Researcher: The target is YigI, a medium/long-chain acyl-CoA thioesterase from Bacteroidota: MLDPQISERINASFGRQKLMQFYGATIEHIGKGTITISVPPTDFLLRTSGIFHGGVIAAMADTAGGYAATTLSPEDISFLTIEFKINFLRQAKGEKLIAKATVLKGGATITVVQTDLFTLNNHQETQVATSLITLIKASR

The starting binder is a nanobody: QLQLVESGGGLVQAGGSMRLSCAASRNIDDYGLGWHRQAPGKQRELVAKIVYDLTLYADSVKGRFTISRDNTKNTVYLQMNSLKVEDTAVYYCAAREGGKPEYYWGQGTQVTVSS

Modelled complex:
């Protein structure tokens, strides 16, 4: 069970992050080693075809990955992405873009997170991307 | 429990200008703010959005409308120039705290553009 102080810290940090606030992003779930965030299909986030821009998908994956790593830290420590790979699997069209991040390994220096991304249509999730994110702890 | 109150609407001739104001009941520094409008028989649509110093406009109003905010007065503005009959709608102020799903809405102010 995640310490409430960690959850409060993450909610405050996410709420003040300008990029995610401009996207209109929402935290759906926070757990130990996990976070789920989402954005609505606001026109700014879409290509003319109505699919989410790949850069938006990547930004969601990276942001979710950093916060998932943060759930494992009892102290207020920043995580920095040092390597990031994403594979786009399907066109991202839907009522919502959802990023689900799960820590795979939380080491003393290196944290590895998998973030999978989905679009929602008629209560069904379709996976549109998968990513692997390597992060290091940074001093404040 | 943020409350928003719009003012400044009314009747204006096409080609004219009008400024809408929205007073917030508390500090808005960490809120995304916007103006939406709803014409008769149509869905409510985003007109302009301001998050910190970043702005976004609907294509139909770019170059004519300007959103701004004064955090010391907890107020957001919409300056509307070169008004067209198509701009006739009820205009709503909206606010959203970062990371949260809830929107706060004002009661709306009518803008009517006559030819």

Which site are we discussing?

Modeller: A target surface spanning helix residues such as K18, Q21, F22 and F44, loop residues G24 and A25, and strand residues T26 and I27. Numbering is sequential along each chain, with no antibody scheme. All structures and outcomes here are predictions, untested by experiment.

Researcher: How would you classify D30N+G98S, in the binder's CDR1 and CDR3?

Modeller: The start has no reliable pose, so its contacts are unknown. The candidate is predicted to reduce affinity. It cannot be placed either, leaving no structural explanation, and the start remains the current lead.

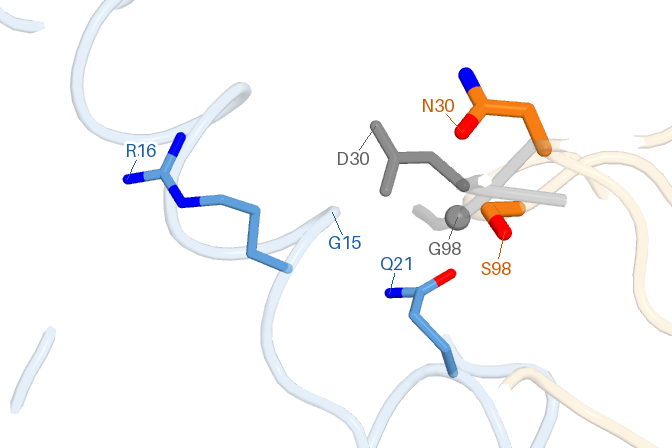
Binder changes D30N+G98S with target G15, R16 and Q21; close-ups show old side chains gray, new ones orange and target residues blue. Each close-up shows one of several predicted models, with close polar atoms joined by dashes; the text goes by what most predictions agree on, which may be fewer bonds.

Researcher: How does L54D+R96K, in CDR2 and CDR3, compare, again with no known contacts beforehand?

Modeller: It is predicted to bind more tightly and becomes the current lead. A pose emerges: binder D54 forms a salt bridge with target K18 and rests against F22, while binder K96 hydrogen-bonds to target T26 and the A25 backbone. These polar pairings plausibly anchor both loops, though neither change can be credited alone.

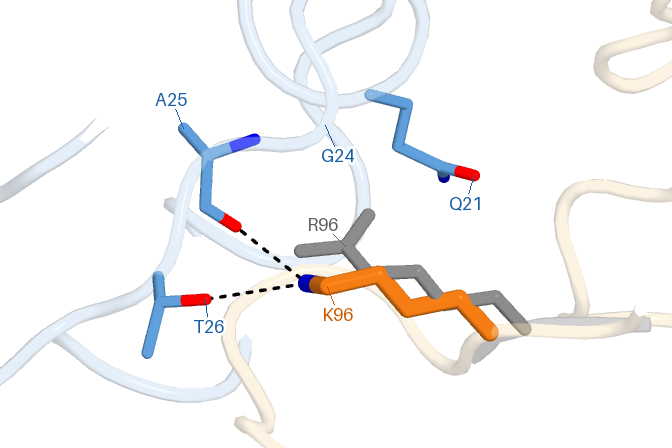
R96K with target Q21, G24, A25 and T26.

Researcher: Is Y52E+G99W worth pursuing?

Modeller: Binder Y52 lies against target K18, and binder G99 makes backbone-to-backbone hydrogen bonds with target A25 and I27. No, predicted binding is far worse, with no dependable pose. Tryptophan may not fit where the backbones meet.

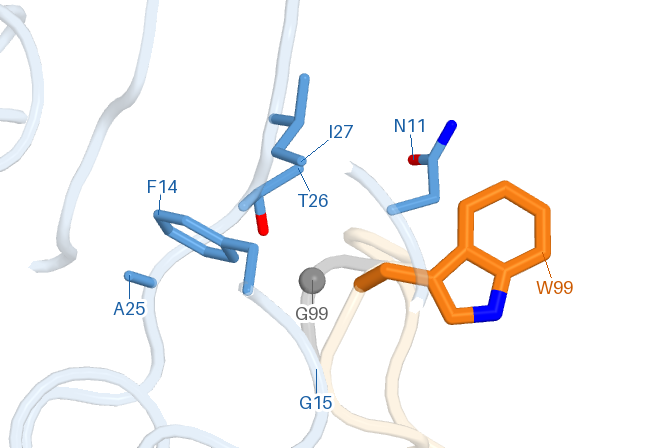
G99W overlaid on the earlier pose, with target F14, A25 and I27.

Researcher: Does D54A+K96G make the binder less effective?

Modeller: These residues supply the bridge to target K18 and hydrogen bonds to A25 and T26. Yes, it is predicted to be far less effective. The pose becomes uncertain, probably because alanine and glycine lack the charged groups behind those interactions.

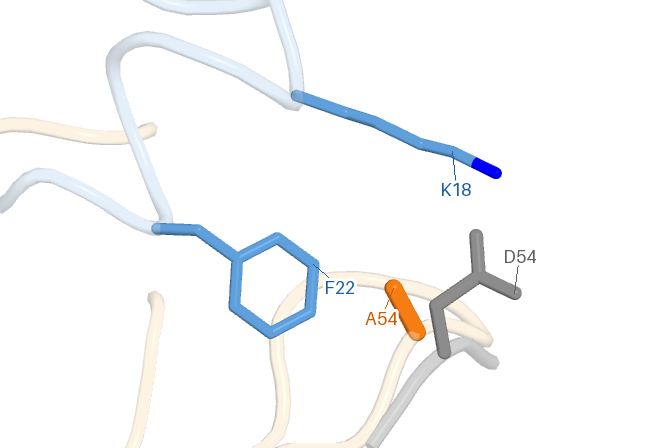
D54A overlaid on the earlier pose, with target K18 and F22.

Researcher: How would you classify V51W+Y52E?

Modeller: Both CDR2 residues contact target K18, and the valine also meets Q21 and F22. The prediction is strongly affinity-reducing, without a settled pose. Tryptophan may overcrowd the valine's niche, although Y52E could also be responsible.

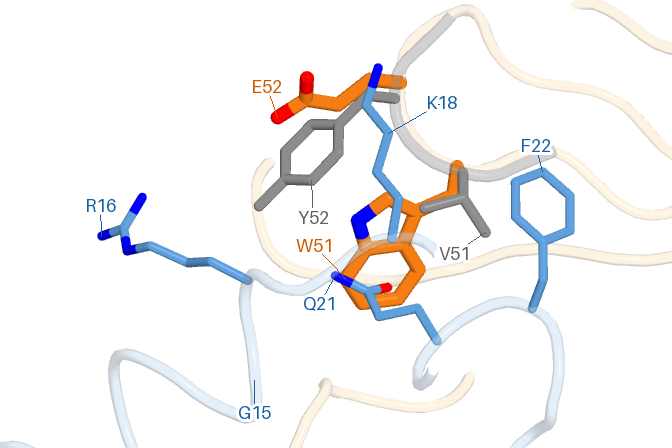
V51W+Y52E overlaid on the earlier pose, with target K18, Q21 and F22.

Researcher: How does L56Y+G99F compare with the current lead?

Modeller: Binder L56 nestles against target F22 and F44, while binder G99 pairs with the target backbone. Modelled binding is much weaker, and the placement is unclear. Either aromatic ring could be too bulky for its position.

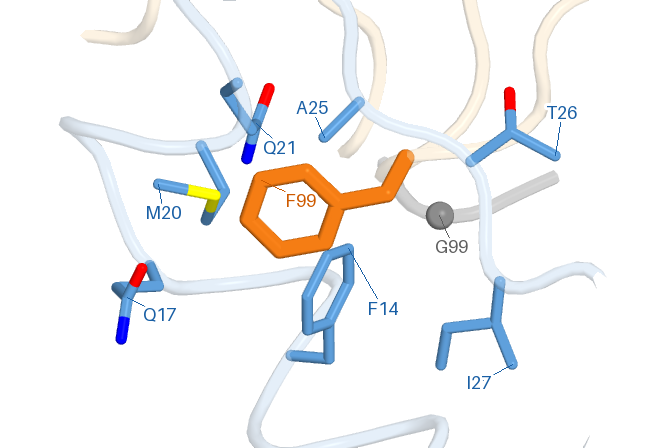
G99F overlaid on the earlier pose, with target F14, A25 and I27.

Researcher: Is T55N+G98F worth pursuing?

Modeller: Binder T55 only grazes target F22, and binder G98 brushes target G15 and Q21. No, it is expected to bind far worse, with no reliable pose. Such light contacts explain little, but CDR3 may need glycine's small size or flexibility.

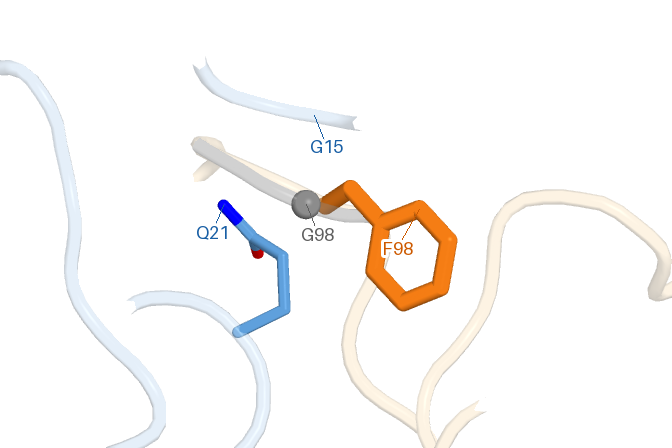
G98F with target G15 and Q21.

Researcher: Does T55E+K96Q make the binder less effective?

Modeller: The threonine skims target F22, and the lysine bonds to A25 and T26. Yes, it is predicted to be less effective, and its pose is unresolved. Shorter, neutral glutamine may not reproduce lysine's bonds, though the glutamate's effect cannot be separated.

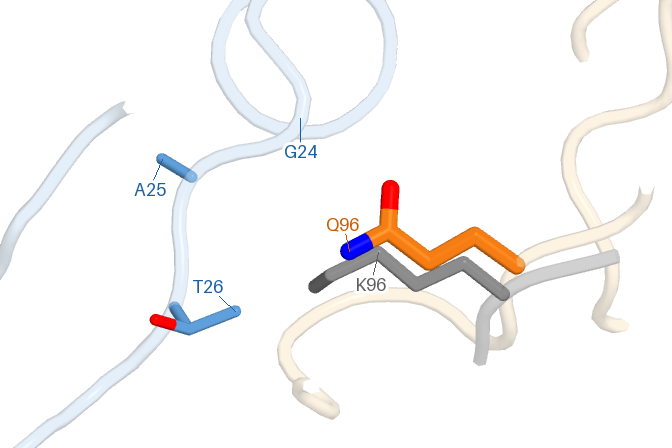
K96Q with target G24, A25 and T26.

Researcher: How would you classify L56W+G98R?

Modeller: The leucine contacts target F22 and F44, and the glycine sits near G15 and Q21. Computed affinity falls sharply, and no clear pose remains. Arginine may crowd the target helix, with tryptophan possibly adding strain.

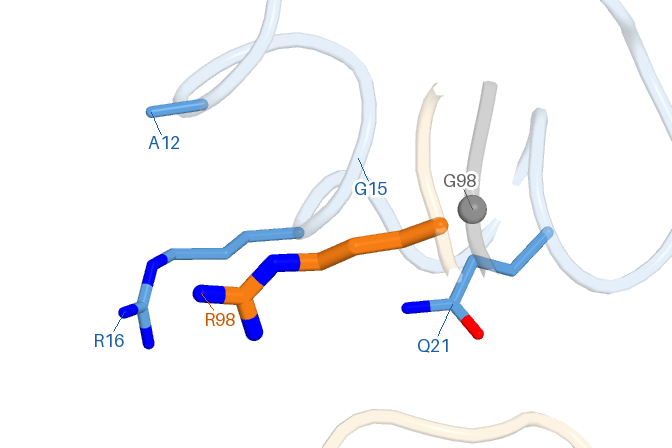
G98R overlaid on the earlier pose, with target G15, R16 and Q21.

Researcher: How does T55S+Y103V compare?

Modeller: The old residues only brush target F22 and G24, respectively. The candidate is predicted to bind more tightly, so both changes join the current lead. Binder S55 still grazes target F22, and binder V103 makes no steady contact, so the contacts do not explain the gain.

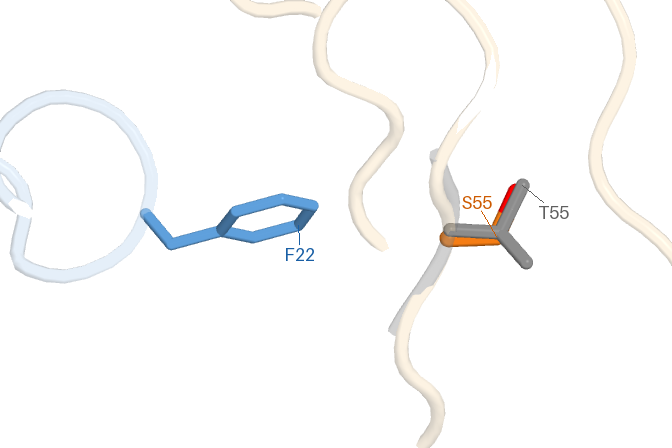
T55S with target F22.

Researcher: Is Y52F+L56E worth pursuing?

Modeller: The tyrosine leans on target K18, the leucine on F22 and F44. No, modelled binding is far worse, with no trustworthy pose. Placing a charge against two phenylalanines is probably costly, and losing tyrosine's hydroxyl may contribute.

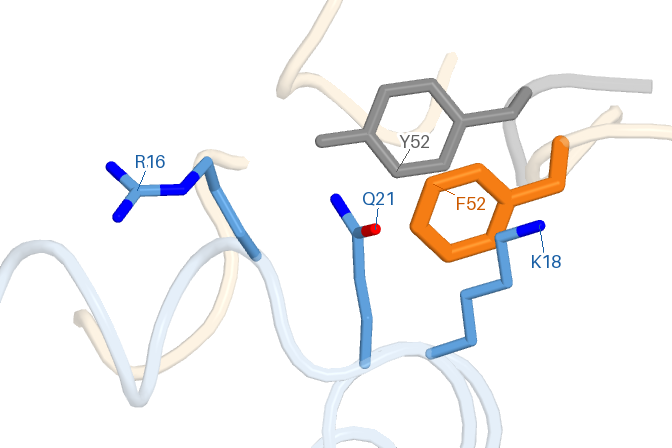
Y52F with target R16, K18 and Q21.

Researcher: Does G32A+Y52Q make the binder less effective?

Modeller: Binder G32, in CDR1, lightly touches target Q21, and the tyrosine rests on target K18. No, it is predicted to be more effective and becomes the current lead. Alanine keeps the light touch. Glutamine retains the K18 contact and adds hydrogen bonds to target Q21 and the R16 backbone. Those bonds are the likely reason, although the changes are not tested separately.

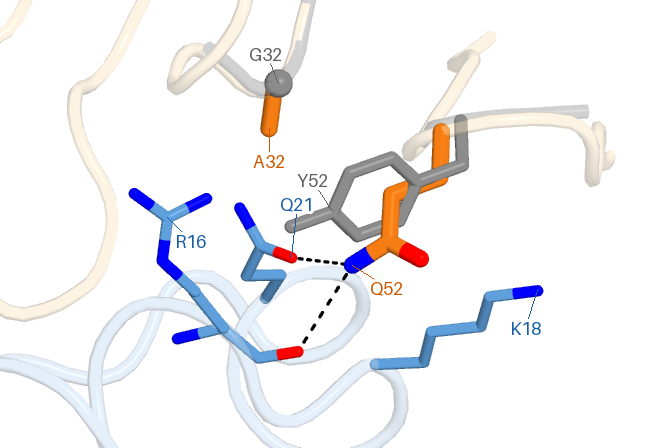
G32A+Y52Q with target R16, K18 and Q21.

Researcher: How would you classify L56N+G98N?

Modeller: The leucine covers target F22 and F44, and the glycine skims G15 and Q21. It is predicted to be strongly affinity-reducing and cannot be placed reliably. Asparagine may be too polar at 56, too restrictive at 98, or both.

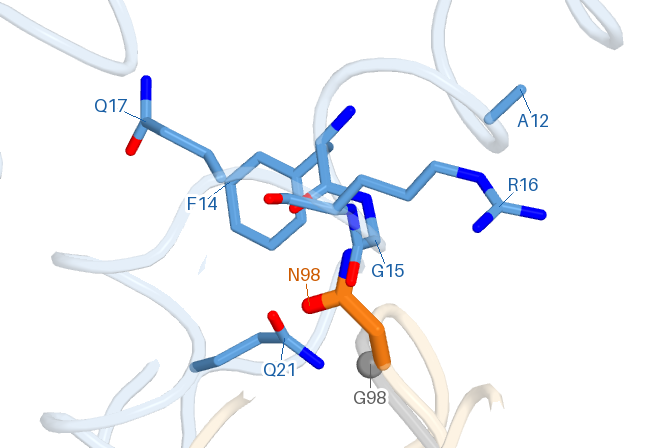
G98N overlaid on the earlier pose, with target G15, R16 and Q21.

Researcher: How does K49N+G99L compare?

Modeller: Binder K49 hydrogen-bonds to the backbone of target Q21 and F22 and lies against F22; binder G99 pairs with target A25 and I27. Expected binding is much weaker, without a defined pose. Asparagine may fall short of the helix, while leucine may push the paired backbones apart.

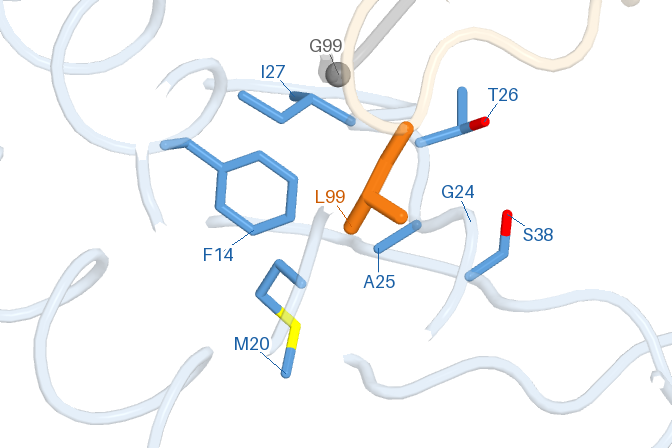
G99L overlaid on the earlier pose, with target A25, T26 and I27.

Researcher: Is L56W+P101L worth pursuing?

Modeller: The leucine meets target F22 and F44, and binder P101 sits against target T26. No, it is predicted to bind worse. Both new residues keep those partners, but binder K96 loses its hydrogen bond to the target A25 backbone, suggesting that added bulk or the missing proline shifts CDR3.

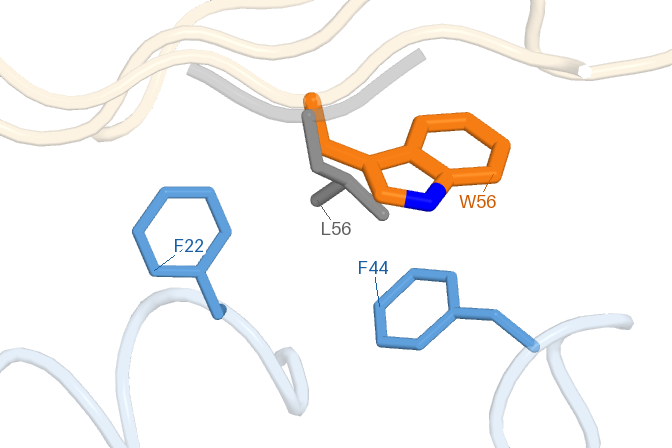
L56W with target F22 and F44.

Researcher: Does V51N+P101H make the binder less effective?

Modeller: The valine fits against target K18, Q21 and F22, the proline against T26. Yes, it is predicted to be far less effective, with no convincing pose. Polar replacements may spoil the nonpolar packing in either loop.

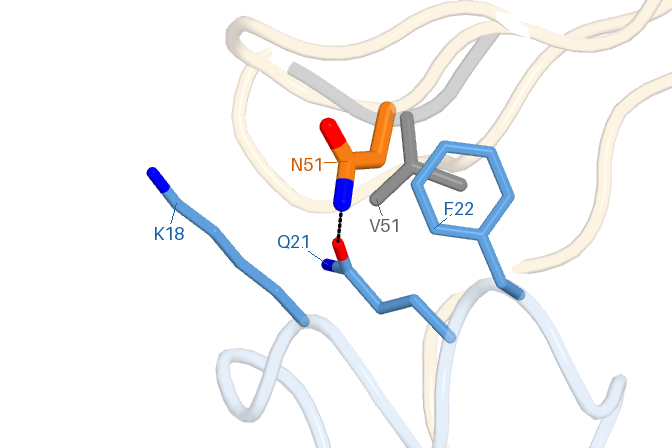
V51N with target K18, Q21 and F22.

Researcher: Which design is best overall?

Modeller: The one carrying G32A+Y52Q+L54D+T55S+R96K+Y103V: QLQLVESGGGLVQAGGSMRLSCAASRNIDDYALGWHRQAPGKQRELVAKIVQDDSLYADSVKGRFTISRDNTKNTVYLQMNSLKVEDTAVYYCAAKEGGKPEVYWGQGTQVTVSS

It is predicted to bind far better than the start, with moderate confidence in its interface.

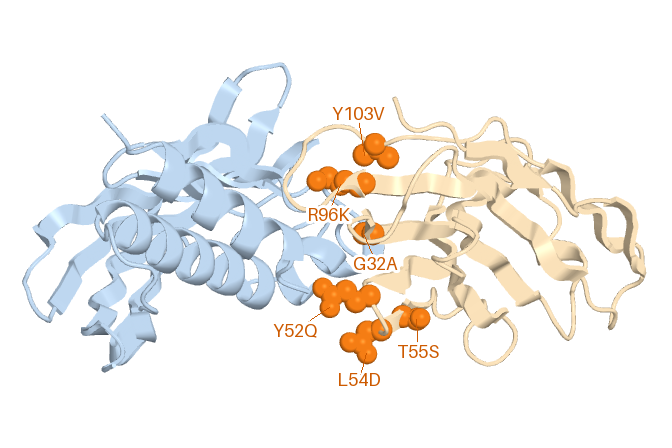
The final complex, target pale blue and binder pale orange, with side chains that differ from the start as orange spheres.

Researcher: What does this target want from a binder?

Modeller: The predictions favor CDR2 against the target helix and CDR3 along the adjoining loop and strand. In CDR2, that means a long hydrogen-bond donor, K49, reaching the helix backbone; a neutral amide, Q52, bonding to target R16 and Q21; and an acid, D54, facing target K18. Modest aliphatic side chains, binder V51 and L56, pack around target F22, with the leucine also reaching F44.

In CDR3, they favor K96 bonding to target A25 and T26, G99 pairing with the target backbone, and P101 against target T26. They disfavor replacing the glycines at binder 98 and 99, putting bulky or polar residues at 51 and 56, or shortening either lysine. Because every candidate carries paired changes, these single-position preferences remain inferences.